# Side-chain replacements in a minibinder against a DUF1798 family protein

The target was a bacterial DUF1798 family protein.

Target sequence: MNDVVESLIYEVNNMQQNFENVKSQQQDHDFYQTVKPYTEHIDSILNEIKLHREFIIEVPYMNSRKFELLIANIEQLSVECHFKRTSRKLFIEKLKSVQYDLQNILDGVTKEGTDG

Starting binder sequence: NDDEDDLKDLKIVAEFIEKLQHPELISKTEFNIDLKIAQIFIGIVDNVDENDDIKKIVKEKKDQVKEIIEAAQ

A model of the two together, with the target as the first chain:
Amino acid sequence: MNDVVESLIYEVNNMQQNFENVKSQQQDHDFYQTVKPYTEHIDSILNEIKLHREFIIEVPYMNSRKFELLIANIEQLSVECHFKRTSRKLFIEKLKSVQYDLQNILDGVTKEGTDG
Amino acid sequence: NDDEDDLKDLKIVAEFIEKLQHPELISKTEFNIDLKIAQIFIGIVDNVDENDDIKKIVKEKKDQVKEIIEAAQ
């Protein structure tokens, strides 16, 4: 479980780096060579974290609705980070929310594993 | 220039919508991925564009995606 949460944290940071590169270069990534394969990669990781849904929704300050929103936000970021027209303000707000939630989950699963 | 980029993005969306109207030609996994991407792409154009003509096209694409989702139920 910690491994999949850490993988998502890494990938969300990678999405931020991709976004900054796209904005700096003012050049969208190619849809079939880059965007679709990356989206498929992220989808596979999201399917893995969904296997832990019942544990994650019991983490402090987490619930079913927040978990569903977290998944949807990561899905959106994984596409949005490839396009220069993506709003920086809206992307960064969503990114920060995802980073906060993923860190909260990691802290929650780490404390439970350490104590147990 | 921004309008040209929006039209390119909407062309990509139109290509996905065309594929999604023929779900028998793709796997269930491919359908779900392409549907997700189409919805997100429409949202990107919708969130940043103030052009009334572009907004009309975006609304038409949103309605088409909604119909595809309902047909897939």

All structures and binding effects described here were predicted by computation, and none was measured.

Trial 1. F16→L replaced an aromatic residue in the binder's first helix that rested against target F31. The replacement was predicted to boost binding, and it became the baseline. L16 kept the contact with F31, while binder E15 gained a hydrogen bond to target Y32 and binder F41 reached target V79. The smaller hydrophobic side chain may have let its neighbours settle closer to the target.

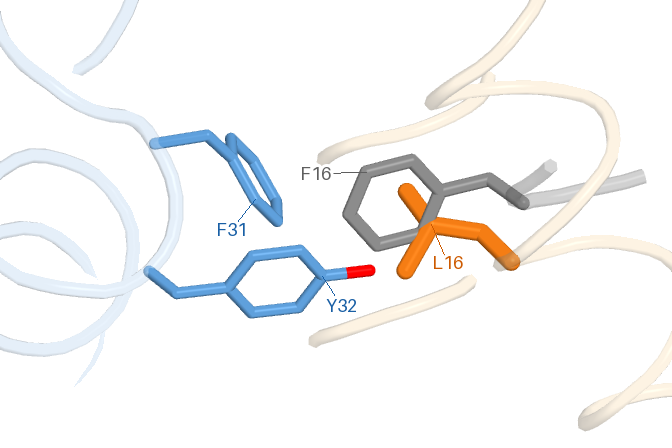
F16→L beside target F31 and Y32, with the old side chain in gray, the new one in orange and target residues in blue. Throughout, dashed lines are the polar contacts of just the one model drawn; only those that persist from model to model count as bonds in the text.

Trial 2. K36→H changed a second-helix lysine that lay against target E75 and formed a salt bridge with it, close to the positive charge of target K50. Predicted binding diminished, so the lysine stayed. H36 still touched E75 but made no salt bridge, and binder I44 lost contact with target E80. Histidine is shorter and mostly uncharged, which probably made it a poorer partner for glutamate.

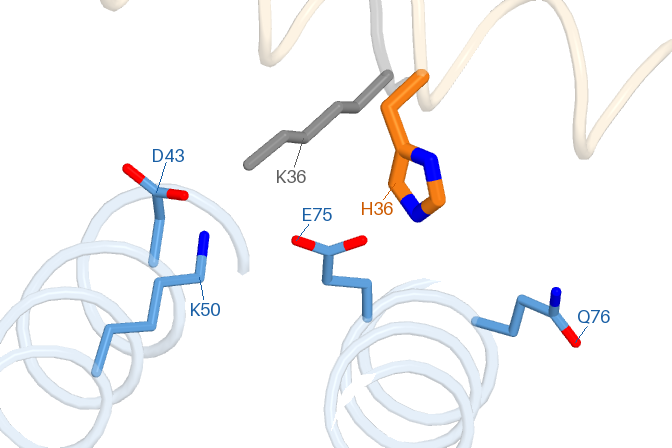
K36→H on the binder, with target D43, K50, E75 and Q76.

Trial 3. I37→P put proline in the second helix, where isoleucine had nestled against target F31 and T39. This was predicted to diminish binding sharply and was not kept. The variant could not be placed on the target with confidence. Proline lacks the backbone hydrogen that a helix needs, so it may have distorted the helix as well as removing hydrophobic surface.

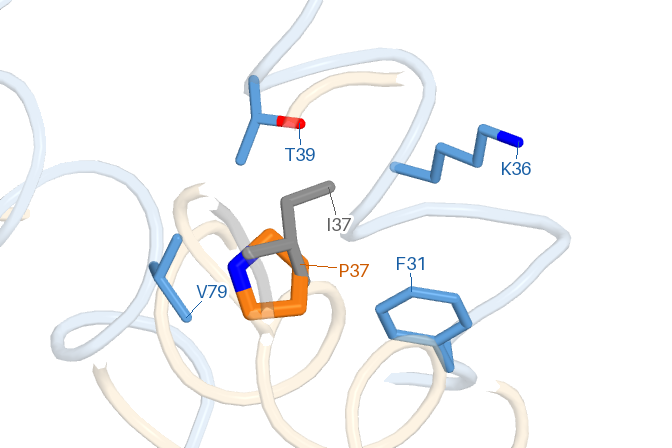
I37→P, laid onto the earlier design's pose, with target F31, K36, T39 and V79.

Trial 4. E30→Y exchanged a second-helix glutamate, salt-bridged to target K36, for an aromatic residue. Modelled binding was greatly diminished, and the baseline stood. No reliable arrangement of the complex emerged, leaving the tyrosine's contacts unknown. Loss of the charge pair was a plausible cause, although the ring's bulk could also have mattered.

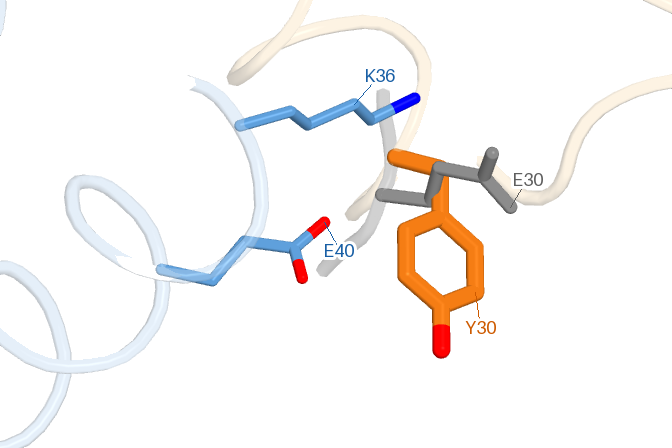
E30→Y, shown with target K36 and E40.

Trial 5. I40→K introduced a positive charge where the second helix leaned on target Q76 and V79. The prediction was for much diminished binding, so I40 remained. The variant's position on the target was too uncertain to read contacts from. Lysine probably suited the site poorly because shielding a charge from water beside a nonpolar valine is costly.

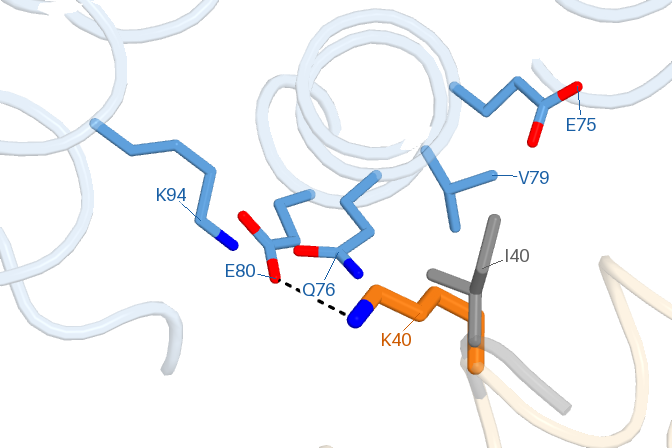
I40→K among target E75, Q76, V79, E80 and K94.

Trial 6. I33→L altered the branching of a second-helix side chain that touched target E40 and D43. It boosted predicted binding and joined L16 in the baseline. L33 kept those neighbours and added target T39, although binder D5 no longer lay against target R85 and binder F41 drew away from target V79. Since the two side chains are equal in size, the gain probably came from shape or from leucine's greater preference for helices.

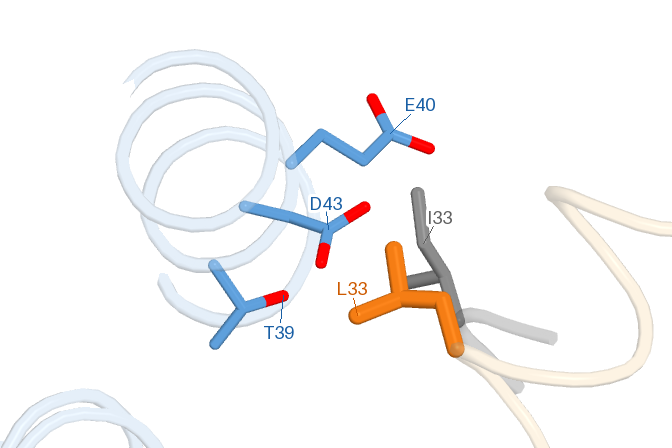
I33→L next to target T39, E40 and D43.

Trial 7. D34→L placed a hydrophobic residue in the second helix where aspartate had formed a salt bridge with target K36. Binding was predicted to diminish, and the replacement was dropped. L34 rested against that lysine and binder F41 regained target V79, but binder L33 lost target D43. Binder K19 also ceased to sit near the like charge of target K36. Apparently neither this relief nor the new packing made up for the salt bridge.

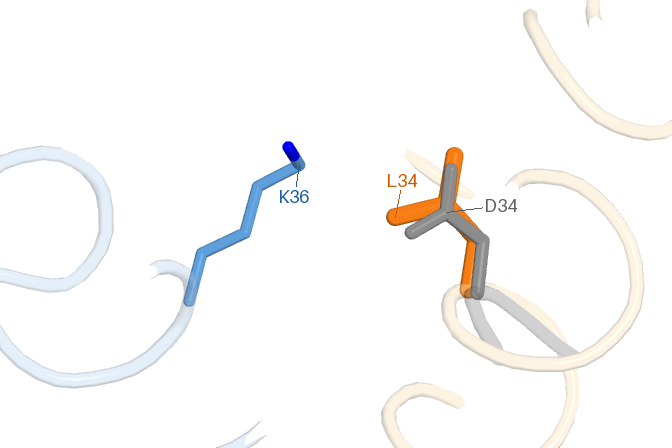
D34→L beside target K36.

Trial 8. K36→R kept the positive charge of the binder lysine that paired with target E75 near target K50. Computed binding diminished, leaving the baseline as it was. Arginine held on to E75, added a salt bridge to target D43 and avoided the close approach to K50. These contacts looked favorable and did not explain the result.

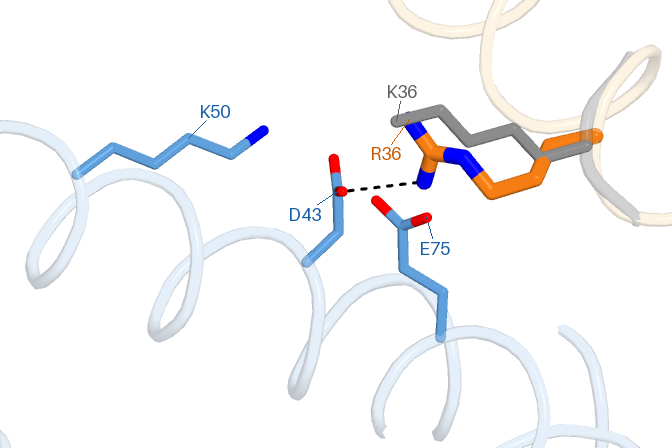
K36→R on the binder, with target D43, K50 and E75.

Trial 9. I37→T put a smaller, partly polar residue at the second-helix position that now lay against only target F31. The replacement was predicted to diminish binding severely and was discarded. T37 still touched F31, but threonine offers less nonpolar surface and brings a hydroxyl that needs a partner. Together with the proline result, this suggested that the site needed a substantial hydrophobic side chain on a stable helix.

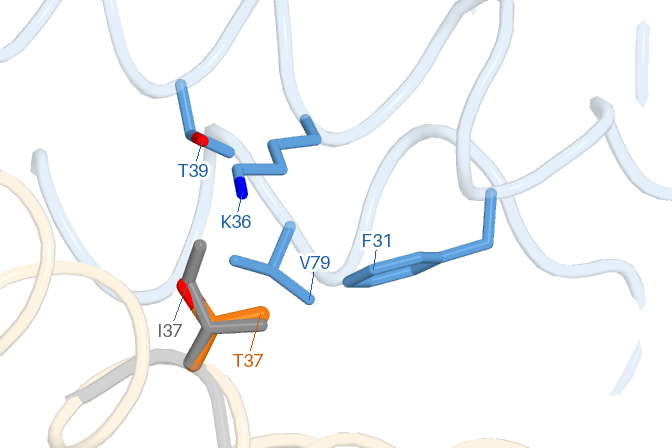
I37→T among target F31, K36, T39 and V79.

Trial 10. I44→T shortened a residue late in the second helix that contacted target E80, F83 and R85. With predicted binding diminished, isoleucine was retained. T44 only grazed R85. Even charged residues such as glutamate and arginine have nonpolar stems, and isoleucine probably covered these and the nearby aromatic ring better than threonine could.

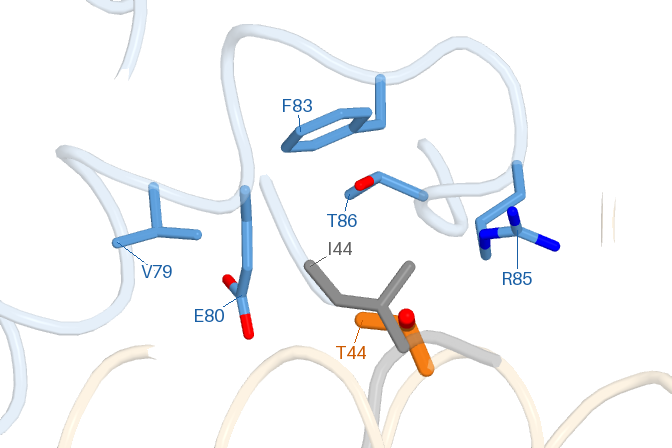
I44→T with target V79, E80, F83, R85 and T86.

Trial 11. E15→Y replaced the first-helix glutamate that was hydrogen-bonded to target Y32. This was expected to diminish binding, so E15 stayed. The new tyrosine lay against Y32 without the hydrogen bond. Contact between the aromatic side chains was apparently worth less here than a carboxylate paired with the target's tyrosine.

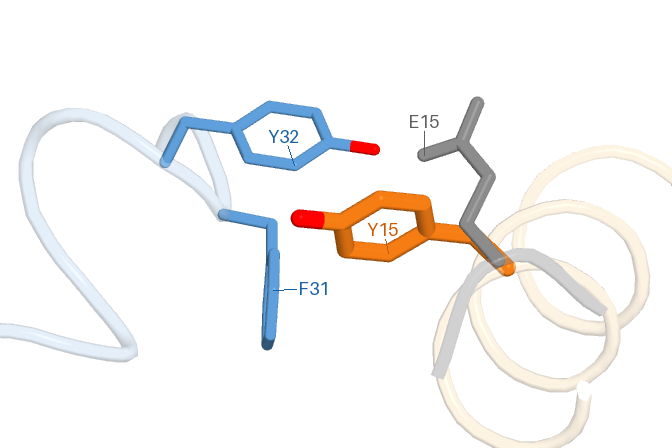
E15→Y near target F31 and Y32.

Trial 12. V45→D added a negative charge at a second-helix position that only brushed target R85. Predicted binding diminished steeply, and valine was kept. D45 found no lasting partner on the target. Binder F41 gained packing and a backbone hydrogen bond with R85, but binder D6 lost its salt bridge to that arginine and binder V48 lost contact with it. Valine may have supported the binder's own fold, with aspartate disturbing how the helices met the target.

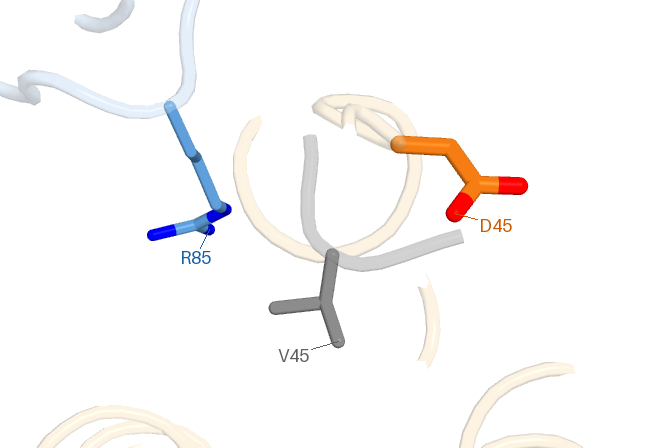
V45→D beside target R85.

Trial 13. D5→S removed the charge from an early first-helix residue that formed a salt bridge with target K84. The replacement diminished modelled binding and was not carried forward. S5 made only glancing contact with target R85. Binder F41 picked up target V79, while binder I44 and V48 lost target F83 and R85, respectively. A small polar group seemed unable to stand in for the charge pair.

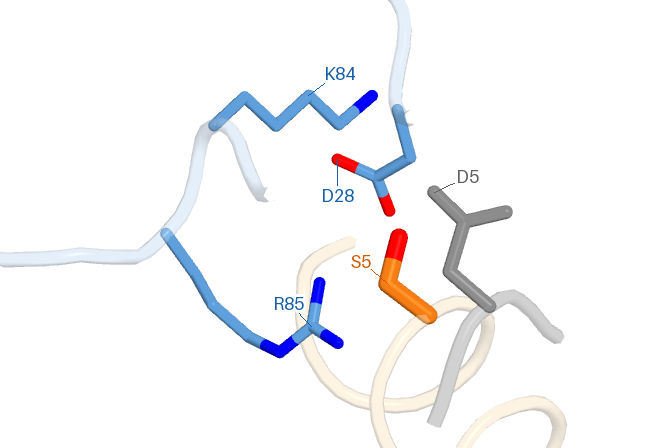
D5→S with target D28, K84 and R85.

Trial 14. D5→V swapped the same aspartate, the partner of target K84, for a hydrophobic residue. Binding was again predicted to diminish, and D5 remained. V5 had no persistent target contact, and although binder I40 reached target E75, binder V48 lost target R85. With both a polar and a nonpolar substitute falling short, the negative charge was the likeliest missing ingredient.

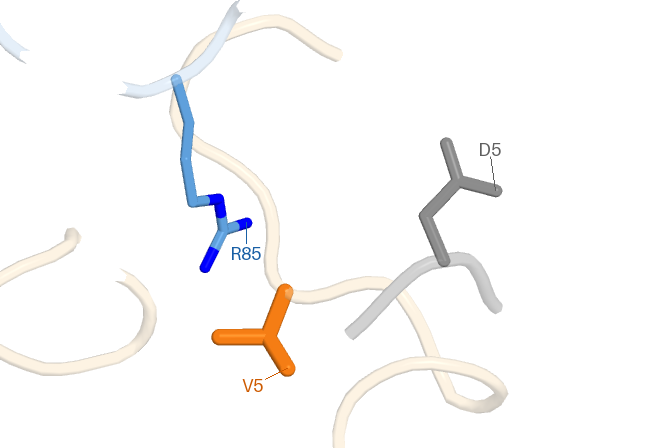
D5→V near target R85, with the old binder laid onto the new pose.

Trial 15. D9→L replaced a first-helix aspartate that formed a salt bridge with target R85 and sat near the negative charge of target D28. It was predicted to boost binding greatly and entered the baseline. L9 settled against target F83 and R85. Binder F41, N47 and V48 gained contacts with target V79, L90 and S87, respectively, while binder L33 lost target T39 and binder I44 lost target F83. Relieving the repulsion and covering an aromatic surface probably outweighed the lost salt bridge, especially as binder D2 and D6 still paired with R85.

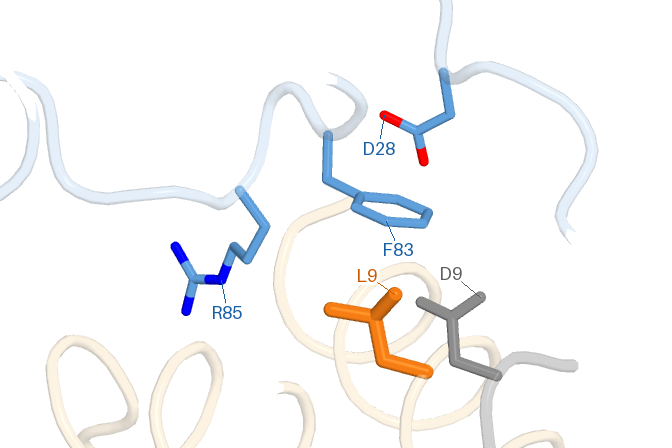
D9→L among target D28, F83 and R85.

Trial 16. K36→R was made on the baseline containing L9, where the binder lysine still paired with target E75 near target K50. Predicted binding was essentially unchanged, so lysine stayed. Arginine again bridged to target D43 and E75, while binder L33 lost its contact with D43. The gain and loss may have offset each other, but in neither background did the added salt bridge bring a predicted benefit.

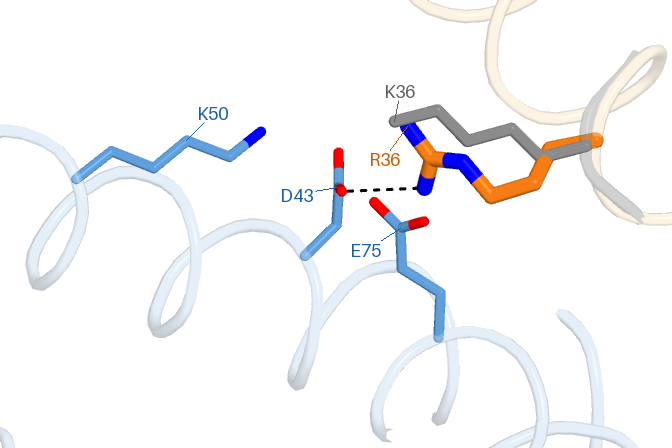
K36→R on the binder, beside target D43, K50 and E75.

Trial 17. I40→V trimmed a carbon from the second-helix side chain that lay against target Q76 and V79. Computed binding held about level, and the baseline kept isoleucine. V40 retained those contacts and also touched target E80. Set beside the lysine result, this suggested that nonpolar character mattered more here than exact size.

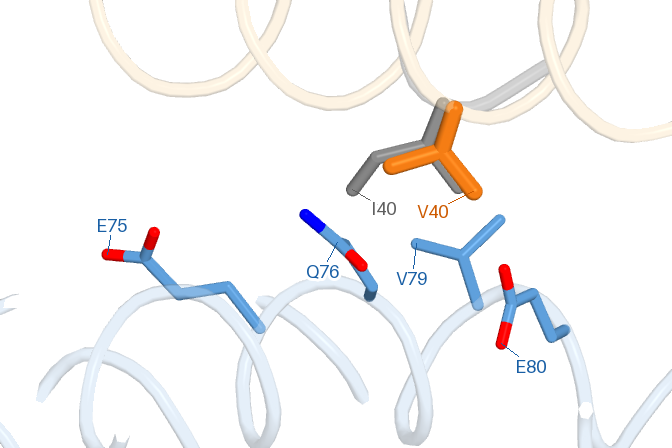
I40→V with target E75, Q76, V79 and E80.

The best design overall came from trial 15 and combined F16→L, I33→L and D9→L. Together, these replacements were predicted to boost binding greatly over the starting design, and the interface was modelled with confidence.

Final binder sequence: NDDEDDLKLLKIVAELIEKLQHPELISKTEFNLDLKIAQIFIGIVDNVDENDDIKKIVKEKKDQVKEIIEAAQ

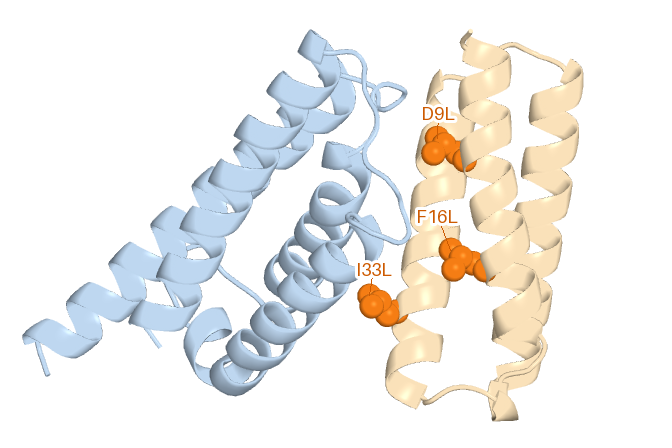
The whole final complex, with the target in pale blue, the binder in pale orange and side chains that differ from the start as orange spheres.

Against this target, the predictions favored a hydrophobic face spread across two binder helices. Binder I12, L16, I37 and F41 gathered around target F31, while binder L9, I40, F41 and I44 covered the stretch from target Q76 to R85. Leucine was preferred to the starting residues at binder positions 9, 16 and 33, most strongly at position 9, where aspartate had sat near target D28. Binder positions 37 and 44 favored isoleucine over threonine, and position 40 accepted isoleucine or valine.

Around that face, the predictions favored matched polar partners: binder D5 with target K84, binder E30 and D34 with target K36, binder E15 with target Y32, and binder K36 with target E75. Binder D2 and D6 paired with target R85, though neither was varied.

The replacements to avoid, by these predictions, were those that broke the tested polar pairs around that face, along with proline or threonine at binder position 37, threonine at 44, lysine at 40 and aspartate at 45, where valine mattered despite scarcely meeting the target. Arginine at binder position 36 offered no advantage. Trading a salt bridge for hydrophobic contact was favored only at binder position 9, where the old residue also faced a like charge and an aromatic surface lay within reach.